Designing a minibinder against a YugN family protein

How does a small helical protein grip a surface where oily and charged side chains lie close together? This site on a YugN family protein from Paenibacillus mixes aromatic rings with acidic and basic groups across its strands and loops. A binder has to shield nonpolar surface from water while leaving polar groups with either water or a suitable partner.

Target sequence: MIIENTGLNGMTSDLGHLDESAEKLGFIRWQWEYTRATYDLKLEDNANHETYFVRFNTRAVEGKLENPNAVLAIESVYLGRATFPHGLDYESTVPQQILNIATQRLEQLRKLLA

Starting binder, 71 residues: GESRRERLKRMMREEMKRLGKSEEEVEQRFREDRGISPDVDVSEAFEEMMLELFVSYLRRRPALLREFLSQ

Predicted starting complex, target first:
Amino acid sequence: MIIENTGLNGMTSDLGHLDESAEKLGFIRWQWEYTRATYDLKLEDNANHETYFVRFNTRAVEGKLENPNAVLAIESVYLGRATFPHGLDYESTVPQQILNIATQRLEQLRKLLA
Amino acid sequence: GESRRERLKRMMREEMKRLGKSEEEVEQRFREDRGISPDVDVSEAFEEMMLELFVSYLRRRPALLREFLSQ
Repeated sequence: MIIENTGLNGMTSDLGHLDESAEKLGFIRWQWEYTRATYDLKLEDNANHETYFVRFNTRAVEGKLENPNAVLAIESVYLGRATFPHGLDYESTVPQQILNIATQRLEQLRKLLA
Repeated sequence: GESRRERLKRMMREEMKRLGKSEEEVEQRFREDRGISPDVDVSEAFEEMMLELFVSYLRRRPALLREFLSQ
């Protein structure tokens, strides 16, 4: 699902601050080119043996990701159920406890980046 | 011998084959989900993501999980 009204879509931050803020909240950065990075937060529902990820993509609007002063813009924020092999299922209903945790972590991120 | 990571990769590929899933099709979806340029080499990132998904999958497949742990 797309998580709407997070206040994150279109926010900018330098890479160094974004990494520090995201890592503090449990996000892991994935990068394979100098102009984009993806941030994933793993959320476990151990009772049902399900895994979910909160994901947001970024793009460089200034500089390149080899430089901590590069400026990244945050795109849409997603929450999906981890499936093998096709990745995240964005269509299935997410348990309310997982959605609550995701929403709280995203609000904390917004405040750190504000 | 075969490292834990190499064993995980082997089992993952065997399971993809049993499911009739093409790595090429899955990689294309990986690229599309992230807006990755066609000429960017994503082999390492794609493998890491696939292994993460497979570990989550094993938690729902006790027989496969036991096979992985017994080696």

All structures and changes in binding described here are computed, and none is measured at the bench. Each mutant is made from the template, meaning the best design so far, and compared with it. Mutations are always in the binder.

1. What do V26I and R34K, both in helix 2, do to the starting design? Prediction: Computed affinity is about the same, and the template stays. The binder shifts its position, with Ile26 only grazing the target's Pro85 and binder Arg59 losing its salt bridge to target Glu44. Arg34 lies against the target's Trp32, near the like charge of its Arg55, whereas Lys34 makes no lasting contact. Reduced repulsion may offset the lost contacts.

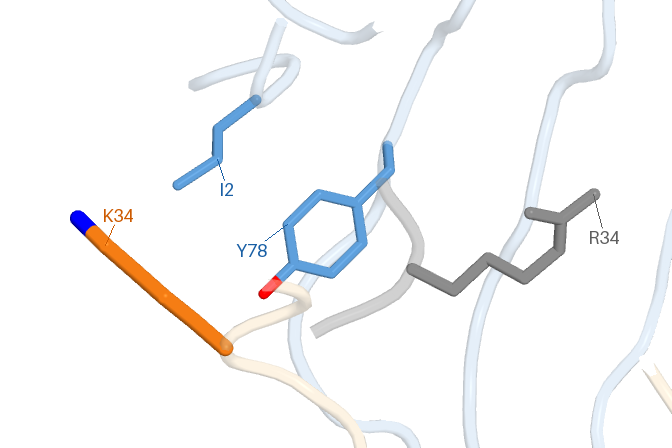
R34K with target Ile2 and Tyr78, the old binder laid onto the new pose; close-ups show the old side chain in gray, the new one in orange and target residues in blue. In every panel, a dashed line is a polar contact in that particular model; the discussion ignores those that don't recur across predictions.

2. How does M12K in helix 1 fare alongside E25L in helix 2? Prediction: Expected binding is essentially unchanged, so neither is kept. Lys12 rests on the target's Phe84 as methionine does, probably using the hydrocarbon stretch of its side chain. Position 25 has no steady contact with the target as either glutamate or leucine.

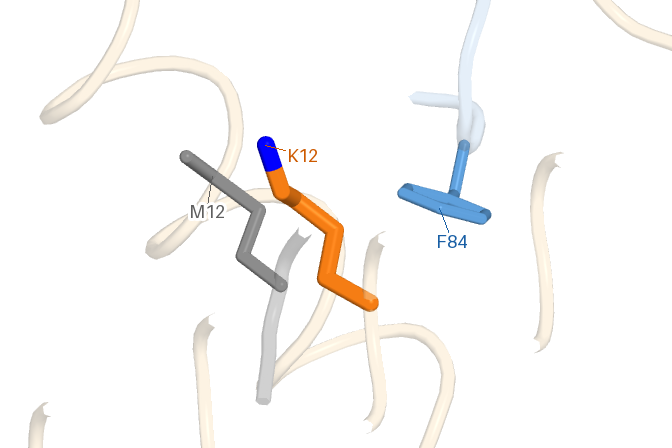
M12K beside the target's Phe84.

3. What follows from R34L alone, in helix 2? Prediction: Predicted binding is far stronger, and this mutant becomes the template. Leu34 keeps the contact with target Trp32 and also fits against Thr38 and Arg55. Binder Asp33 trades a backbone hydrogen bond to target Asn57 for a salt bridge with Arg55, plus a hydrogen bond and packing with Tyr90. The likely benefit is that leucine removes a repelling charge while still occupying the site, which lysine does not.

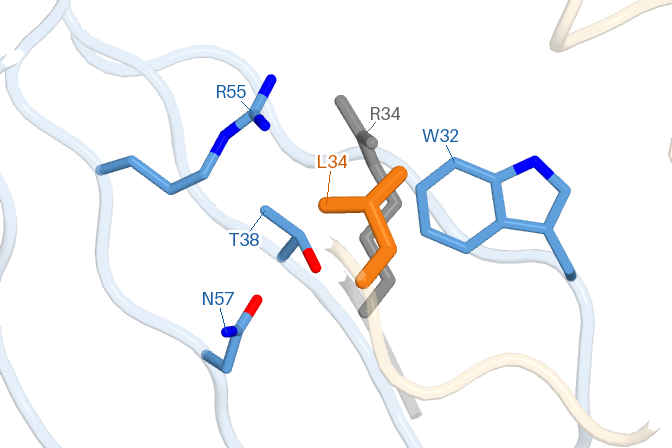
R34L among the target's Trp32, Thr38, Arg55 and Asn57.

4. What is the effect of M49W in helix 3? Prediction: The mutation is expected to enhance affinity and is carried forward. Met49 touches the target's Trp30, while Trp49 lies against its Phe53 and Leu88. The broad indole ring plausibly covers more nonpolar surface, outweighing the loss of packing between binder Asp33 and target Tyr90.

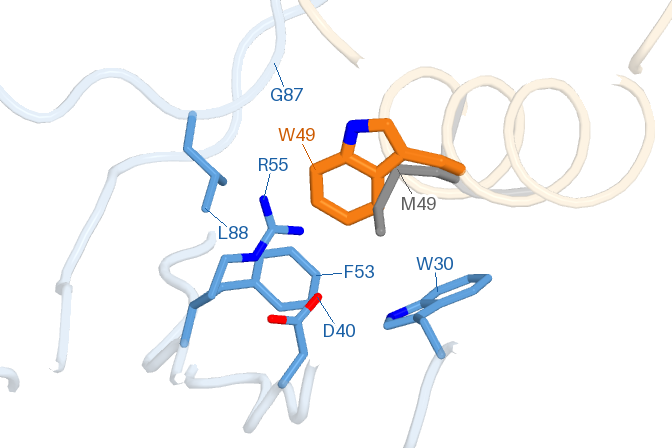
M49W with target Trp30, Asp40, Phe53, Arg55, Gly87 and Leu88.

5. Does R29Q in helix 2 make a difference? Prediction: Modelled affinity holds level, and the template keeps Arg29. Both side chains lean on the target's His86, but arginine hydrogen-bonds to the backbone of target Leu88 and glutamine to His86 itself. This looks like an even exchange, although binder Leu53 also picks up contacts with target Thr83 and Phe84.

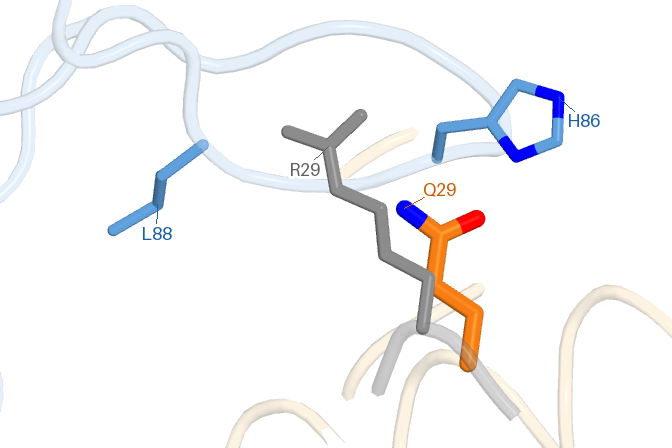
R29Q next to the target's His86 and Leu88.

6. What happens with L19K, L34N and R60T, one in each helix? Prediction: Predicted affinity is higher, and all three enter the template. Lys19 preserves leucine's contact with target Phe84. Asn34 gives up the target's Thr38 and Arg55 but stays on Trp32 and makes a backbone hydrogen bond to Arg36. Thr60 only brushes target His49 and Glu50, losing arginine's salt bridge to Glu50 but also its likely repulsion from Arg81. Elsewhere, binder Phe30 meets target Trp32, and binder Lys21 loses a hydrogen bond to target His86. No single mutation can be credited.

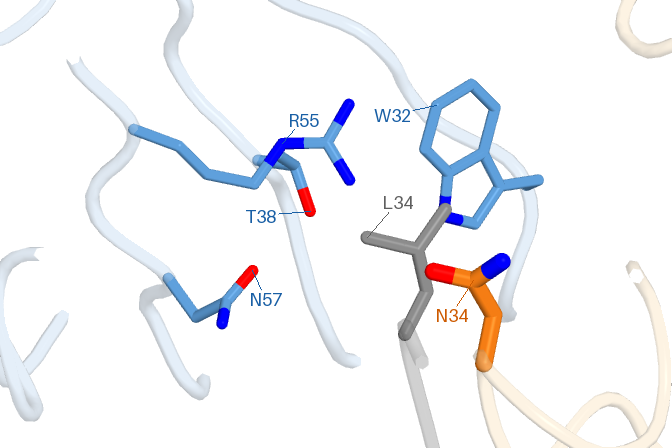
L34N with the target's Trp32, Thr38, Arg55 and Asn57.

7. How does the binder respond to E15W in helix 1 with F54H and Y57H in helix 3? Prediction: Predicted binding is far weaker, and the template stands. All three original residues pack around the target's Phe84, and the mutant cannot be placed reliably on the target. Two polar histidines may make a poor lining for a phenyl ring, or tryptophan may crowd it, but these effects cannot be separated.

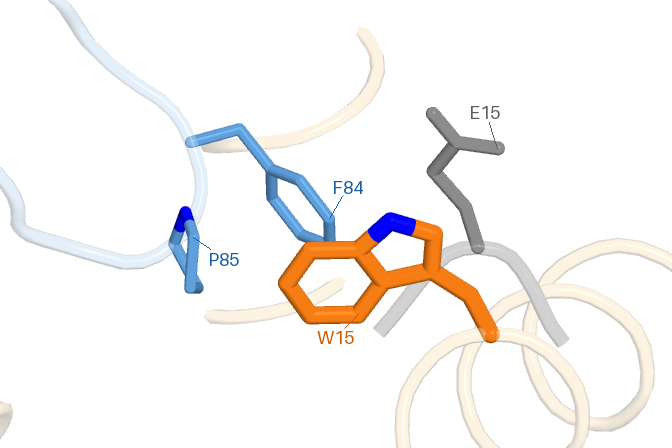
E15W near target Phe84 and Pro85, with the mutant laid onto the template's pose.

8. What comes of combining F30W in helix 2, S37R in the following loop and E52D in helix 3? Prediction: Computed affinity is much lower, so the set is dropped. The new tryptophan contacts target Trp32 as phenylalanine does. Arg37 loses the hydrogen bonds that serine makes to target Glu33. The shorter Asp52 retains the salt bridge to target Lys42 but no longer reaches the target's Phe53. Either loss could matter, as could the larger ring.

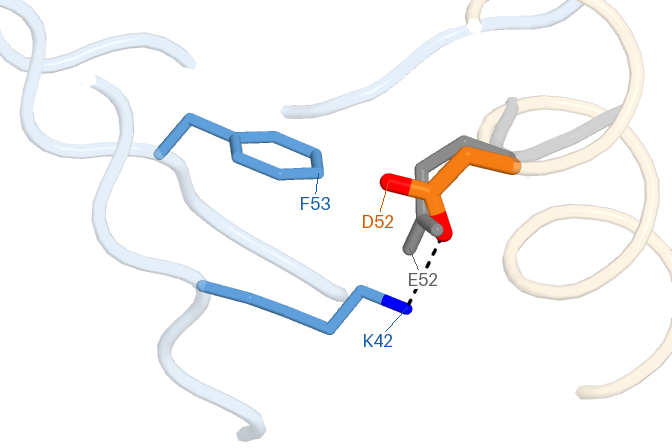
E52D with the target's Lys42 and Phe53.

9. What does the charge reversal E15K do in helix 1? Prediction: It is expected to reduce affinity sharply, and Glu15 stays. Glutamate lies against target Phe84, while the lysine mutant has no dependable binding arrangement. That contact alone does not explain so large an effect. One possibility is that the added positive charge disturbs helix 1, where Lys19 sits a turn away.

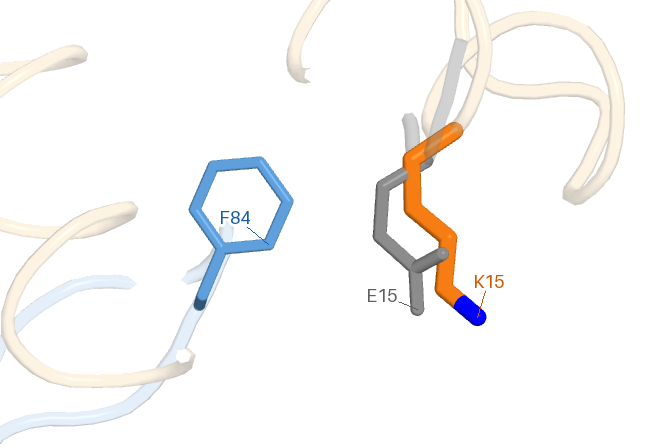
E15K beside target Phe84, with the mutant superimposed on the template's pose.

10. What about adding a hydroxyl group in helix 2, through F30Y? Prediction: There is little change in predicted binding, and Phe30 is retained. Tyrosine keeps the packing against target Trp32 and adds a hydrogen bond to it. Binder Val40 and Val42 also reach that ring, and binder Asn34 bonds to target Thr38. The new hydrogen bonds may merely replace bonds to water.

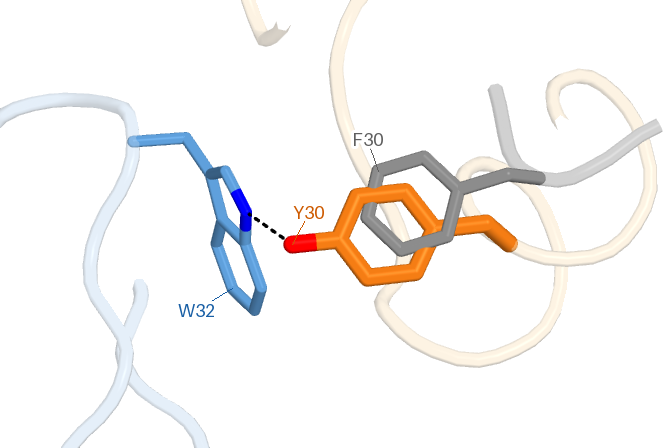
F30Y beside the target's Trp32.

11. How does F54N in helix 3 turn out? Prediction: Modelled binding is much weaker, and the mutation is discarded. Phe54 meets the target's Phe84 ring to ring, whereas with asparagine the binder's placement becomes uncertain. A small polar amide probably cannot fill this nonpolar space.

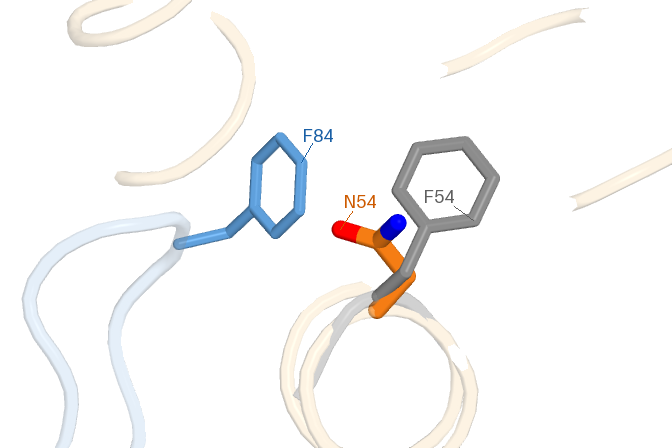
F54N and target Phe84, with the mutant overlaid on the template's pose.

12. What results from G35Q, in the loop after helix 2? Prediction: Expected affinity falls steeply, so glycine remains. Gly35 makes a backbone hydrogen bond to the target's Arg36, and no trustworthy complex emerges with glutamine. Glycine can adopt backbone angles that strain other residues, and the loop may need that freedom, or may simply lack room for a side chain.

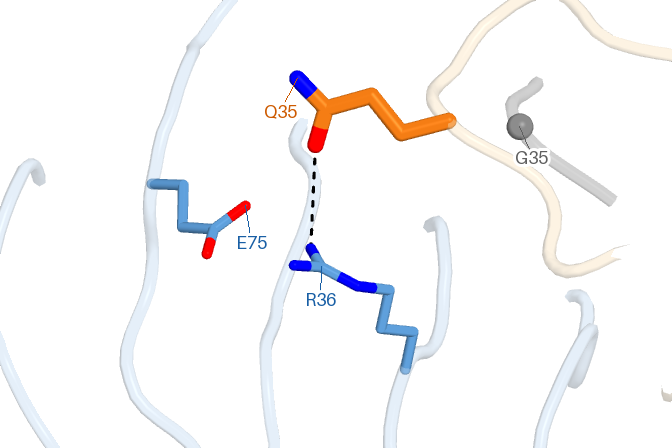
G35Q with the target's Arg36 and Glu75.

13. What does F54I, an aliphatic replacement in helix 3, do? Prediction: Predicted affinity is far lower, leaving the template as it is. In place of the defined contact between binder Phe54 and target Phe84, there is no reliable fit to inspect. Since isoleucine fares poorly along with asparagine and the histidine-containing mutant, the position seems to need phenylalanine's size and flat shape as well as its hydrophobicity.

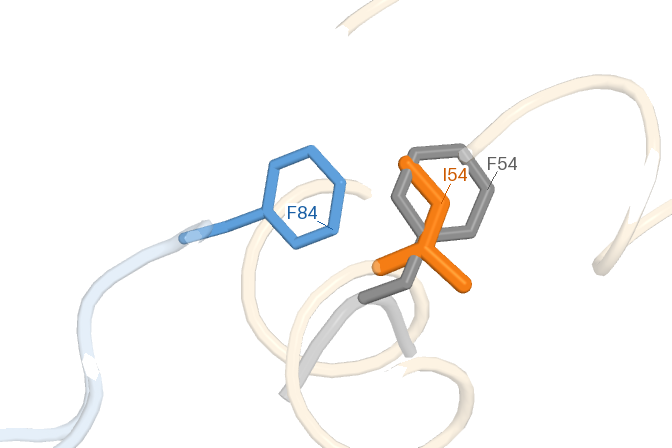
F54I near target Phe84, with the mutant placed in the template's pose.

14. How does R59S in helix 3 affect the design? Prediction: Binding is predicted to be weaker, and Arg59 is kept. Arginine lies along the target's Glu44 and His49, and hydrogen-bonds to its Asn46, Thr51 and the backbone of His49 and Glu50. Serine only skims His49 and appears too short to sustain this network. A new contact from binder Thr60 to target His49 does not make up the difference.

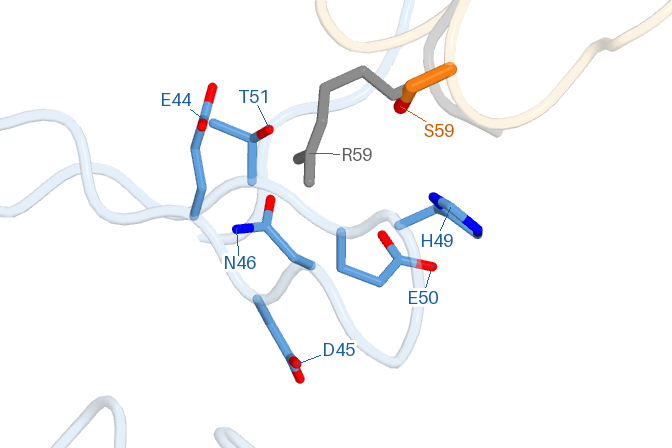
R59S with target Glu44, Asp45, Asn46, His49, Glu50 and Thr51.

15. What happens when K21D, in the loop after helix 1, joins A45I in helix 3? Prediction: The pair is expected to enhance affinity, and this mutant becomes the template. Lys21 rests on target Pro85 and His86, while Asp21 keeps the first contact and hydrogen-bonds to His86. Ala45 hardly reaches target Trp30 and Trp32, but Ile45 sits against both and Gln31. Binder Arg59 gains a bond to the backbone of target Asp45, while binder Trp49 loses contact with target Phe53 and Arg55. The fuller packing, the new bonds or both may be responsible.

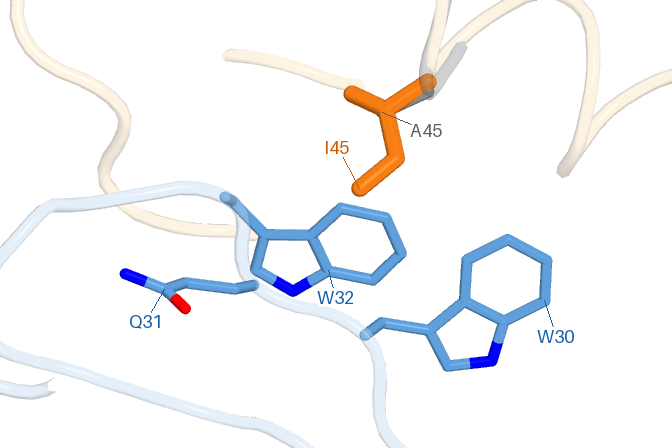
A45I beside the target's Trp30, Gln31 and Trp32.

16. How do F30L and N34S in helix 2 fare with L53I in helix 3? Prediction: Computed binding is much weaker, and none is adopted. Leu30 and Ser34 still touch target Trp32, but serine replaces asparagine's hydrogen bonds to the target's Trp32 and Arg36 with one to Arg55. Position 53 keeps target Gly87 and exchanges Ala82 for Phe84. Although a few contacts form elsewhere, binder Arg59 loses its hold on target Asp45 and His49. The lost hydrogen bonds may contribute, but no one mutation can be blamed.

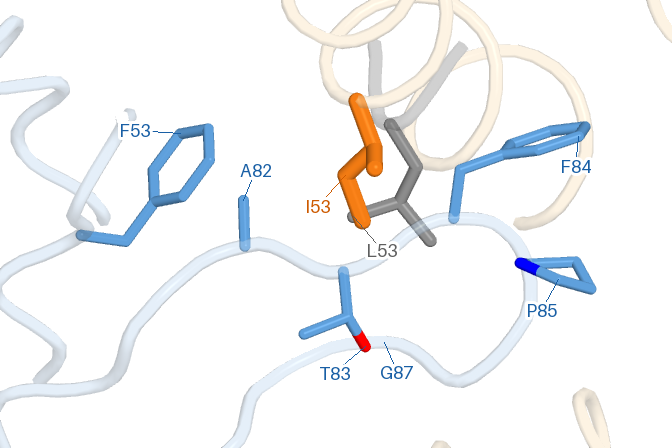
L53I with target Phe53, Ala82, Thr83, Phe84, Pro85 and Gly87.

17. What is the effect of D33E in helix 2 with R59Y in helix 3? Prediction: Predicted affinity is lower, and the template is unchanged. Either acid at position 33 makes only glancing contact with target His86. Tyr59 just brushes target His49 and forms none of arginine's hydrogen bonds. Binder Thr60 leaves target Glu50, while binder Trp49 and Ser56 gain contacts with target Phe53 and Thr51, respectively. Given the result for R59S, losing arginine is the likelier cause.

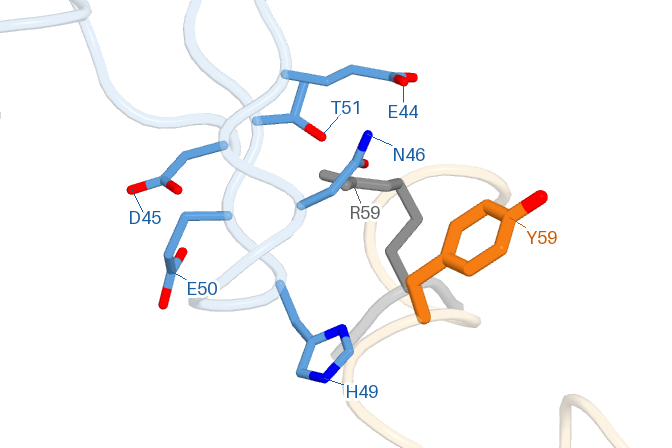
R59Y with target Glu44, Asp45, Asn46, His49, Glu50 and Thr51.

Which design is best overall? It is mutant 15, whose predicted binding is far stronger than that of the starting design and whose interface is modelled with confidence. Relative to the start, it carries L19K, K21D, R34N, A45I, M49W and R60T.

Final sequence: GESRRERLKRMMREEMKRKGDSEEEVEQRFREDNGISPDVDVSEIFEEWMLELFVSYLRTRPALLREFLSQ

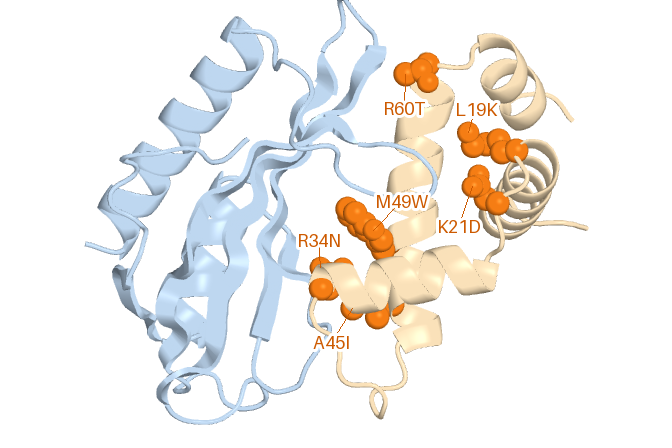
The whole final complex, with the target in pale blue, the binder in pale orange and side chains that differ from the start as orange spheres.

What does this target want from a binder? The predictions favor close packing around the target's Phe84 and Pro85, supplied by binder Met12, Glu15, Met16, Lys19, Val26, Met50, Phe54 and Tyr57. Position 54 does best with phenylalanine and position 15 with glutamate, while 12 and 19 accept lysine in the combinations tried. At the edge of this patch, binder Asp21 offers a hydrogen bond to target His86.

Around the target's Trp30 and Trp32, the predictions favor substantial nonpolar side chains on the binder: phenylalanine or tyrosine at 30, tryptophan at 49 and isoleucine at 45, the last tested only with Asp21. Position 34 suits an uncharged residue that stays in contact, such as leucine or asparagine. Polar anchoring comes from binder Gly35 and Ser37 bonding to target Arg36 and Glu33, binder Glu52 pairing with target Lys42, and binder Arg59 donating hydrogen bonds along the target's Asp45 to Thr51.

The predictions argue against a positive charge at binder position 15 or 34, a smaller or polar residue at 54, glutamine in place of Gly35, and replacing Arg59. They also caution against judging a mutation by added contacts alone, since those can leave predicted affinity unchanged.